Scientist: What surface does this minibinder cover? The target is small ribosomal subunit protein uS8 from an unclassified Parcubacteria group organism.

Target sequence: MTDTISDMFNRIKSAQAVSKETVMVPFSNLKYEIAKILQKEGFIEKVEKKGRSSKKIMDIVLKYNDKKPVISGIKRISKSGQRVYIRSKKIRKVKEGYGVAIVSTPKGLMTDKEAKKARFGGEIICEIW

Starting binder: DNEREEIKKQYDRVKREYENSKRIIKRLQKELERAMEHVGEDDPEVIRLQEEIYINIQRNYQIKDELDDLEDLLEQ

Here is the predicted structure of the unmutated complex.
């Protein structure tokens, strides 16, 4: 496993495929911030930090509408260490506006809409729809 | 006992690095704000500052994770 953010997304997709209520993901502050944005945008019910020391995890409560996952897809876009600056004007809508992108900007992680409004460029971390 | 003392020294060092990382980010954000008062998003200096801030923010996350792990070890 070469990308811990991709690991989180794979765990979410696998859990959704079998209709699990929750999924456990190893903790990191970056992954936690991503999950908090997913919660704010309505893609998950909540995320909680649990455990301590080497067993620290994030417990993600998944969200379903009529037995169907709210998250239809998640795509890892950029990898750390291979970033290219993307201007705010070039940030494109995800799935014609039905989805969101998470962008790393000078003010931190935010959605594509927030970054465009604030006129911050950055690296697109992922797209969720 | 010696192991705990070594962990405490590492904690103190990483804590200072974390605080320094925050100061660097704040300084760069202020420079960005000043630059954007006079030039637009496409200016090379604005682009340079944004990239530098991004790199430092990513490093700050890594340092915070290391610090959290050391705090957990000291609490055992």
């Amino acid at each position: 496993m070469t990308d811990t953010i991709s690991d989180m997304f794979n765990r979410i997709k696998s859990a959704q495929a079998v209709s699990k209520e929750t999924v456990m993901v190893p903790f990191s502050n970056l992954k936690y911030e991503i999950a908090k944005i997913l919660q704010k945008e309505g893609f998950i019910e909540k995320v909680e930090k649990k455990g301590r020391s080497s067993k620290k995890i994030m417990d993600i409560v998944l969200k379903y509408n009529d037995k169907k996952p709210v998250i239809s897809g998640i795509k890892r876009i950029s990898k750390s260490g291979q970033r290219v600056y993307i201007r705010s004007k070039k940030i494109r809508k995800v799935k014609e506006g039905y989805g969101v992108a998470i962008v790393s900007t000078p003010k931190g992680l935010m959605t594509d809409k927030e970054a465009k409004k604030a006129r911050f460029g950055g690296e697109i971390i992922c797209e969720i729809w | 006992d010696n192991e705990r003392e070594e962990i405490k020294k590492q904690y103190d060092r990483v804590k200072r690095e974390y605080e320094n990382s925050k100061r660097i980010i704040k300084r760069l954000q202020k420079e960005l704000e000043r630059a954007m008062e006079h030039v637009g998003e496409d200016d090379p200096e604005v682009i340079r500052l944004q990239e530098e801030i991004y790199i430092n923010i990513q490093r700050n996350y890594q340092i915070k994770d290391e610090l959290d792990d050391l705090e957990d070890l000291l609490e055992q």

Colleague: It covers a stretch of loops, neighbouring strands and the start of a helix, mostly using the second of its own two helices. The target's P106 and Y85 offer nonpolar surface, with S28, N29 and a loop around S53 toward one end and R87 toward the other. All structures here, and the effects of all substitutions, are computed predictions rather than measurements.

Scientist: Each candidate is compared with the parent, the best design so far. What happens with D65A and L73F?

Colleague: Predicted binding is greatly reduced, and the candidate cannot be placed reliably. The parent's D65 rests against target S28 and hydrogen-bonds to target N29, including its backbone. Alanine's side chain cannot make those bonds, a plausible cause, although L73, which only grazes target S53, changes too.

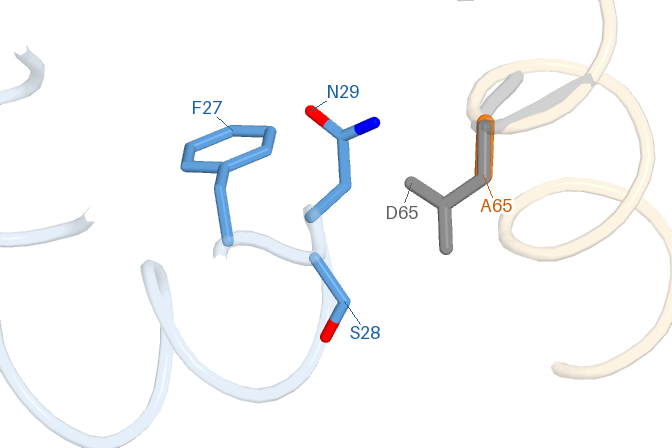
D65A overlaid on the parent's pose near target F27, S28 and N29, with the old side chain gray, the new one orange and target residues blue. Throughout, dashed lines are the polar contacts of just the one model drawn; some don't hold up in repeat predictions, and the text doesn't count them.

Scientist: What about Y61K?

Colleague: Predicted affinity is far lower, with no dependable pose. The binder's Y61 lies across N29, L30 and E33 at the start of a target helix. Lysine could in principle pair with that glutamate, but a flexible chain probably makes a poor replacement for a broad ring.

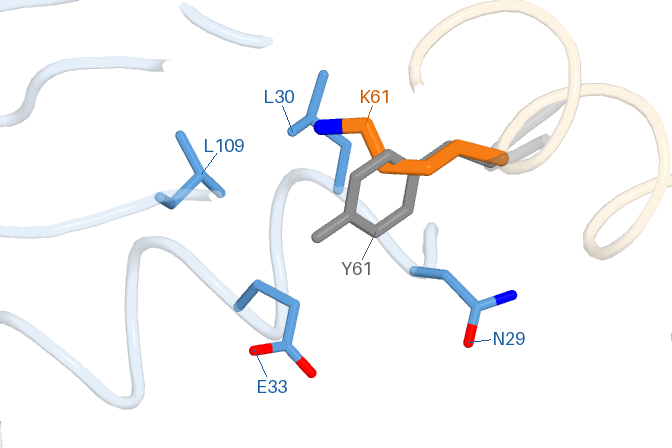
Y61K overlaid on the parent's pose, with target N29, L30, E33 and L109.

Scientist: And E33K, I53S, Y61H and L73M together?

Colleague: Predicted binding is sharply reduced and the placement is uncertain. Serine removes the bulk that the binder's I53 sets against target P106, while histidine offers a smaller, more polar ring than Y61. The binder's E33 has no consistent contact and L73 hardly any, so the other two are likelier causes, though none is isolated.

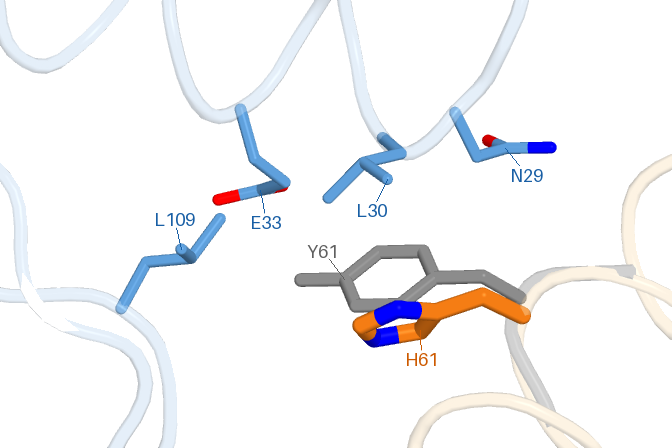
Y61H overlaid on the parent's pose beside target N29, L30, E33 and L109.

Scientist: How does Q50M with Y61N fare?

Colleague: It has much lower predicted affinity and no trustworthy pose. Methionine gives up the hydrogen bond from Q50 to target Y85, and asparagine removes the ring at binder position 61. Given Y61K, losing the ring could be enough, so this says little about methionine.

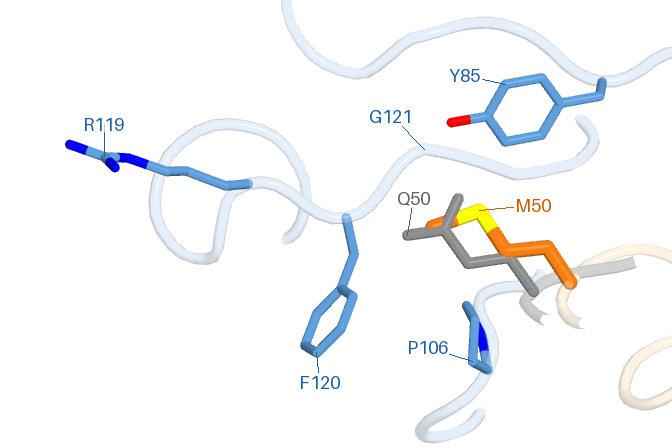
Q50M with target Y85, P106, R119, F120 and G121.

Scientist: What do Q50L and I57V do?

Colleague: Predicted binding is reduced. Leucine still touches target Y85 and P106 but cannot hydrogen-bond to Y85, and the shorter valine loses the steady contact I57 had with P106. The binder's E41 also stops resting against target S88. Thinner coverage of the proline may matter, but the substitutions cannot be separated.

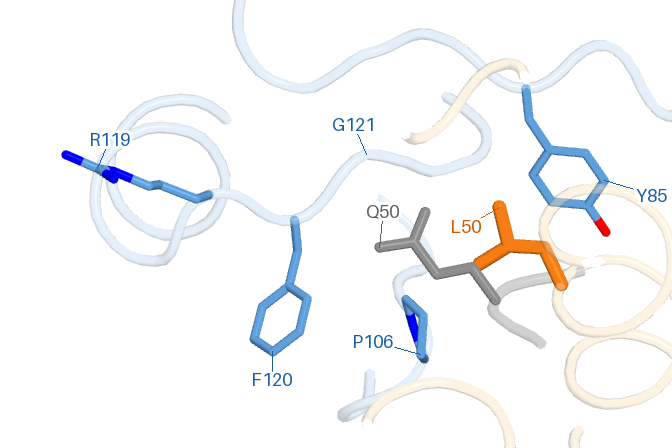
Q50L near target Y85, P106, R119, F120 and G121.

Scientist: And M36R, in the first helix?

Colleague: Predicted affinity is lower, and the pose becomes unreliable. The parent's M36 only brushes target R119, so lost contact explains little. Bringing one positive charge near another may be the difficulty.

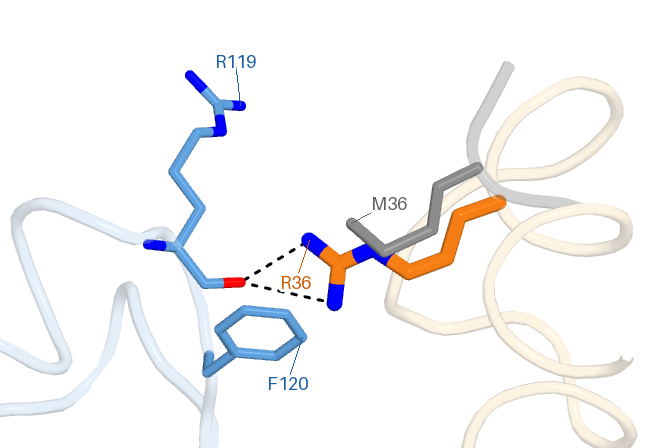
M36R beside target R119 and F120.

Scientist: What about Q50M with D69Y?

Colleague: Predicted binding is improved, and this candidate becomes the parent. M50 keeps contact with target Y85 and P106 without the hydrogen bond, and its flexible, nonpolar chain plausibly suits those rings. D69 had no regular partner, whereas Y69 reaches target S53 and S54. The binder's D72 also gains a backbone hydrogen bond with target R52. Either substitution, or both, could be responsible.

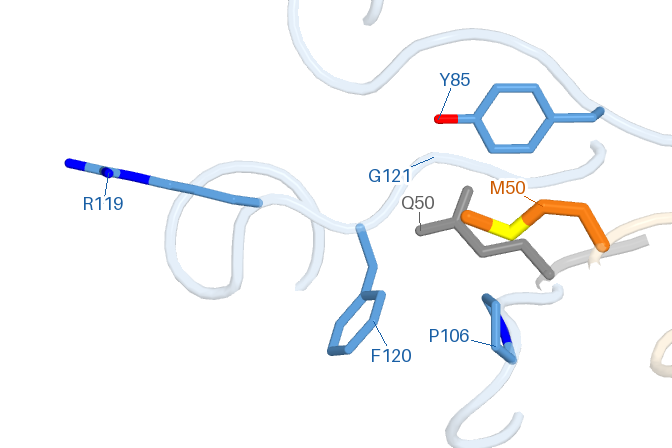
Q50M among target Y85, P106, R119, F120 and G121.

Scientist: How does D42E compare?

Colleague: It leaves predicted binding essentially unchanged, so the parent stays. Either acid in this binder loop lies against target R87 and forms a salt bridge with it. The loop and the long arginine can probably accommodate the extra carbon.

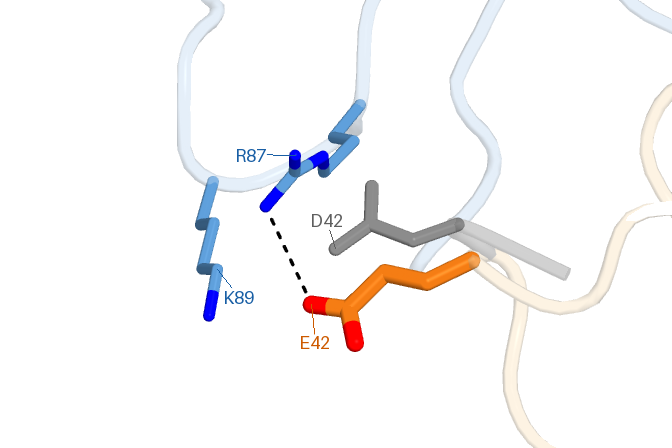
D42E with target R87 and K89.

Scientist: What does Y61L do?

Colleague: Predicted affinity is far lower. Leucine still meets target N29 and L30 but no longer reaches target E33. Being nonpolar is apparently insufficient here; the site seems to favor tyrosine's length and flat ring.

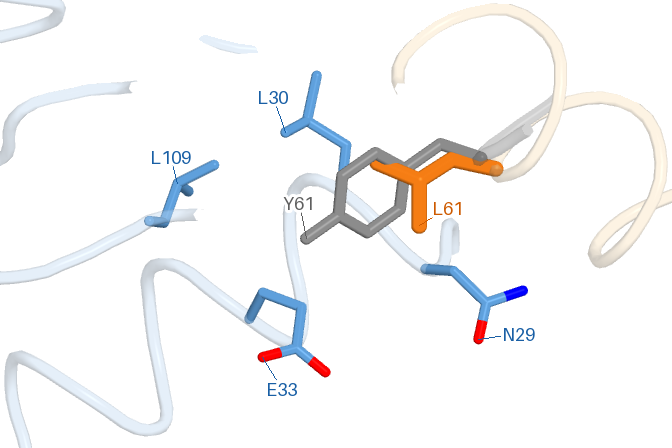
Y61L near target N29, L30, E33 and L109.

Scientist: And D65E?

Colleague: Predicted binding is strongly reduced, with no reliable placement. Aspartate fits against target S28 and N29 and hydrogen-bonds to the latter. Glutamate keeps the charge but carries it one carbon farther out, which likely spoils the geometry. A backbone partner cannot adjust as freely as an arginine side chain.

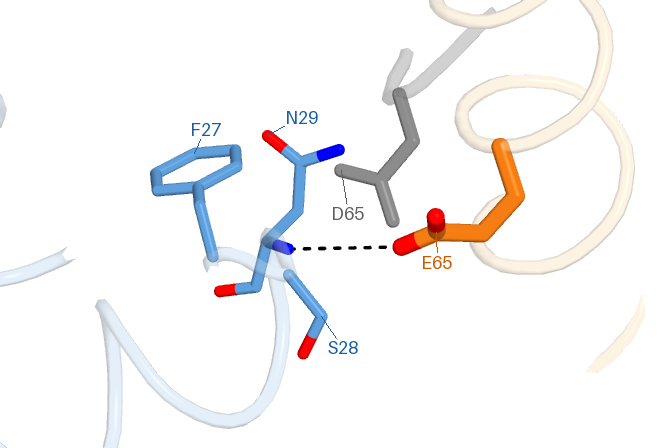
D65E beside target F27, S28 and N29.

Scientist: What comes of M50T with D65L?

Colleague: Predicted affinity is much lower, and the pose is again uncertain. Threonine offers target Y85 and P106 less surface than methionine. Leucine resembles aspartate in shape, but its side chain cannot hydrogen-bond to target N29. That fits the other results at binder position 65, though M50T may contribute.

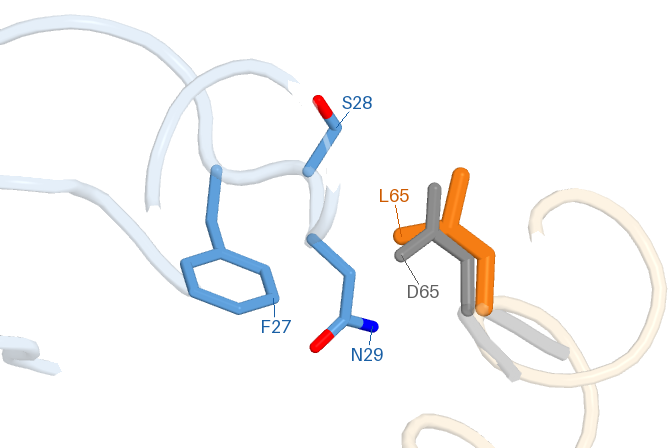
D65L overlaid on the parent's pose, with target F27, S28 and N29.

Scientist: What about Y54I?

Colleague: Predicted affinity is higher, making this the new parent. Tyrosine touched target S104 and E123. Isoleucine keeps S104 and trades E123 for Y85, T105, P106 and G122, while the binder's Q58 gains a hydrogen bond to target R83. The compact, branched side chain seems to settle in beside the proline better than the ring does.

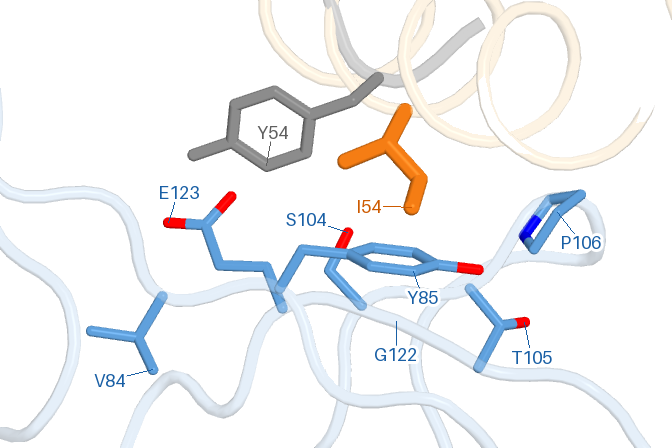
Y54I among target V84, Y85, S104, T105, P106, G122 and E123.

Scientist: And the combination of E37K, E41P, P44D and E51K?

Colleague: Predicted binding is improved, and all four carry forward. In the binder's loop, proline gives up E41's hydrogen bonds to target S88 and leans on target R119. K51 touches target Y85 as glutamate did, D44 just skims target R87, and position 37 still has no steady partner.

Nearby, the binder's M36 now lies against target R119 and F120, and I47 meets target R87, while D42 loses its contact and salt bridge with that arginine. This end appears to exchange polar bonds for closer packing, but no single substitution can be credited.

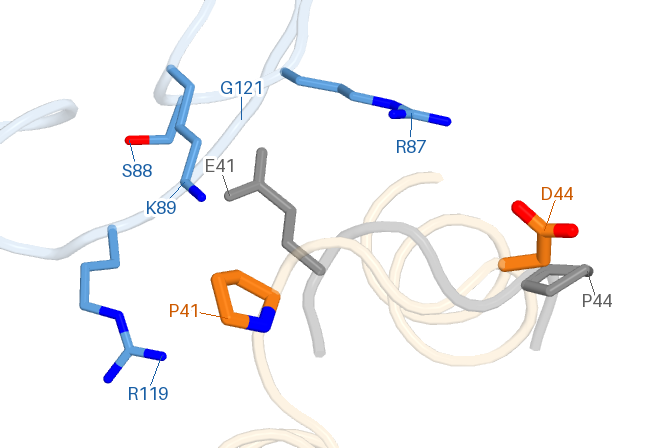
E41P and P44D with target R87, S88, K89, R119 and G121.

Scientist: How about Q29M, K51P, Y61E and D72E?

Colleague: Predicted binding is greatly reduced, and no pose is dependable. Methionine removes Q29's hydrogen bond to the backbone of target P106. Proline replaces the lysine beside target Y85 and may distort the binder's second helix. Y61E takes away the ring and puts an acid near target E33. D72E lengthens a residue that touches target R52, hydrogen-bonds to the S53 backbone and pairs with K56. Any of these could contribute.

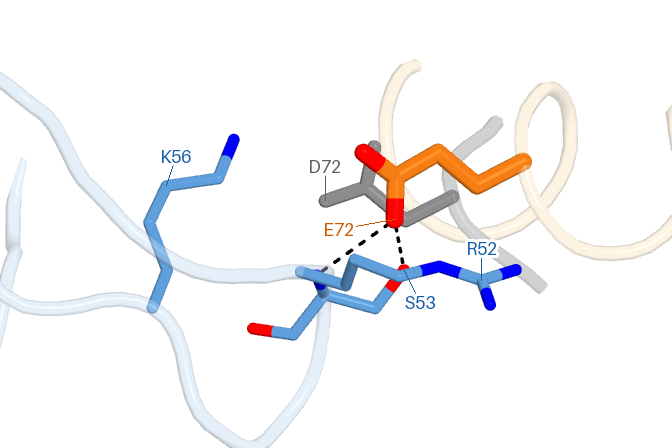
D72E near target R52, S53 and K56.

Scientist: What happens with N56K and E75D?

Colleague: Predicted binding is about unchanged, and the parent is kept. Binder position 56 has no consistent contact either way. The shorter D75 loses E75's salt bridge and scarcely reaches target R52, and the binder's D65 loses its packing against target N29. The salt bridge at the helix tip seems dispensable, perhaps because water competes for exposed charges.

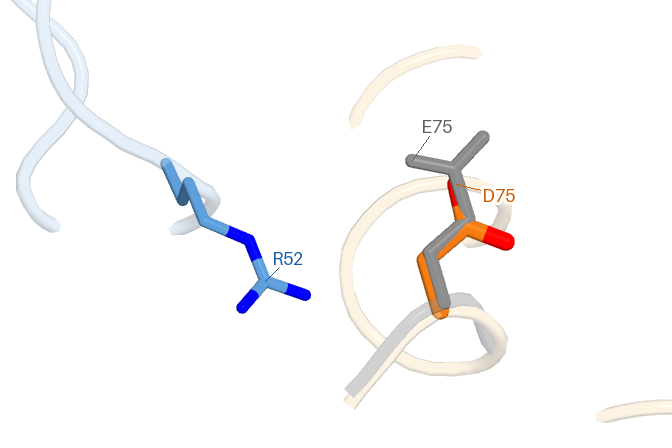
E75D beside target R52.

Scientist: And R13K with E45R?

Colleague: There is no clear change in predicted affinity, so neither carries forward. These binder positions make no steady target contact before or after, which probably explains why even a charge reversal is tolerated.

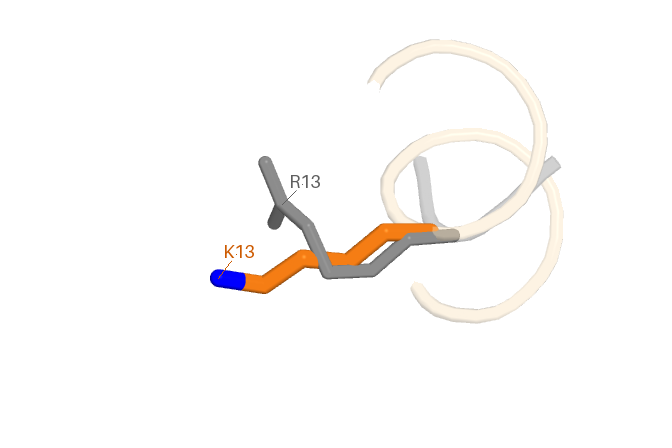
R13K, with no target residue close enough to be drawn.

Scientist: What does Q29E do?

Colleague: Predicted affinity is lower. Glutamate gains a salt bridge with target K107 but loses glutamine's hydrogen bond to the backbone of target P106. Proline's backbone can only accept a hydrogen bond, and a charged glutamate cannot donate one. The new pairing apparently does not make up for that.

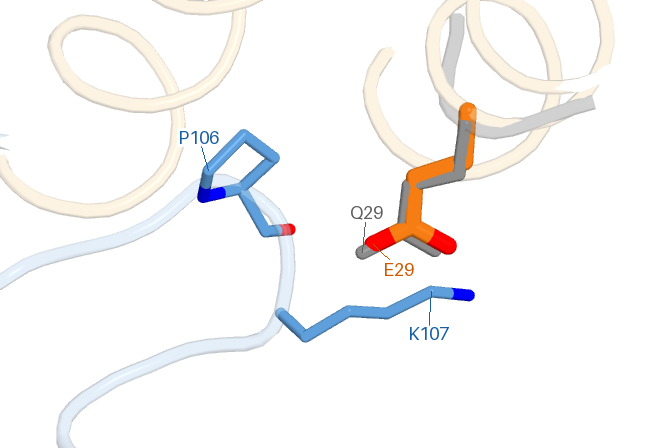
Q29E with target P106 and K107.

Scientist: Which design is best overall?

Colleague: The parent carrying E37K, E41P, P44D, Q50M, E51K, Y54I and D69Y. Its predicted binding is greatly improved over the start, and its interface is modelled with confidence.

Final binder: DNEREEIKKQYDRVKREYENSKRIIKRLQKELERAMKHVGPDDDEVIRLMKEIIINIQRNYQIKDELDYLEDLLEQ

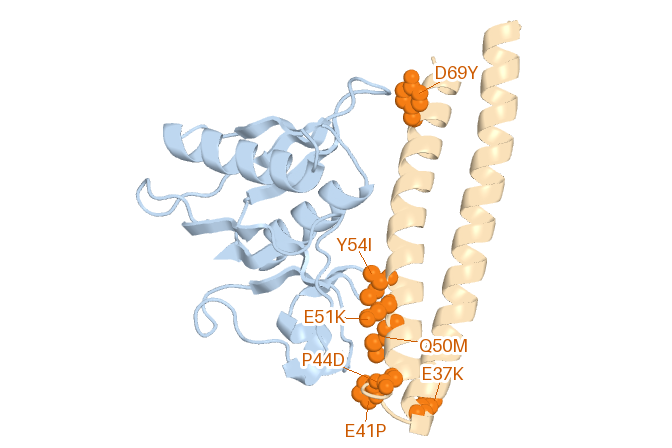
The whole final complex, with the target pale blue, the binder pale orange and side chains that differ from the start as orange spheres.

Scientist: So what does this target want from a binder?

Colleague: The predictions favor nonpolar side chains around target P106 and Y85, supplied by the binder's L32, M50, I53, I54 and I57, with isoleucine preferred to tyrosine at 54. They also favor a hydrogen-bond donor, Q29, facing the P106 backbone. At the start of the target helix bearing N29, they favor tyrosine at binder position 61 and a short aspartate at 65. Every candidate altering either has far lower predicted affinity.

At the edges, the best design sets M36 and P41 against target R119, and Y69 and D72 against the target's S53 loop, although the individual worth of those contacts is unresolved. Outlying charges appear more forgiving. The predictions argue against replacing Y61, lengthening D65 or making it nonpolar, putting arginine at binder position 36, and trading Q29's backbone hydrogen bond for a salt bridge.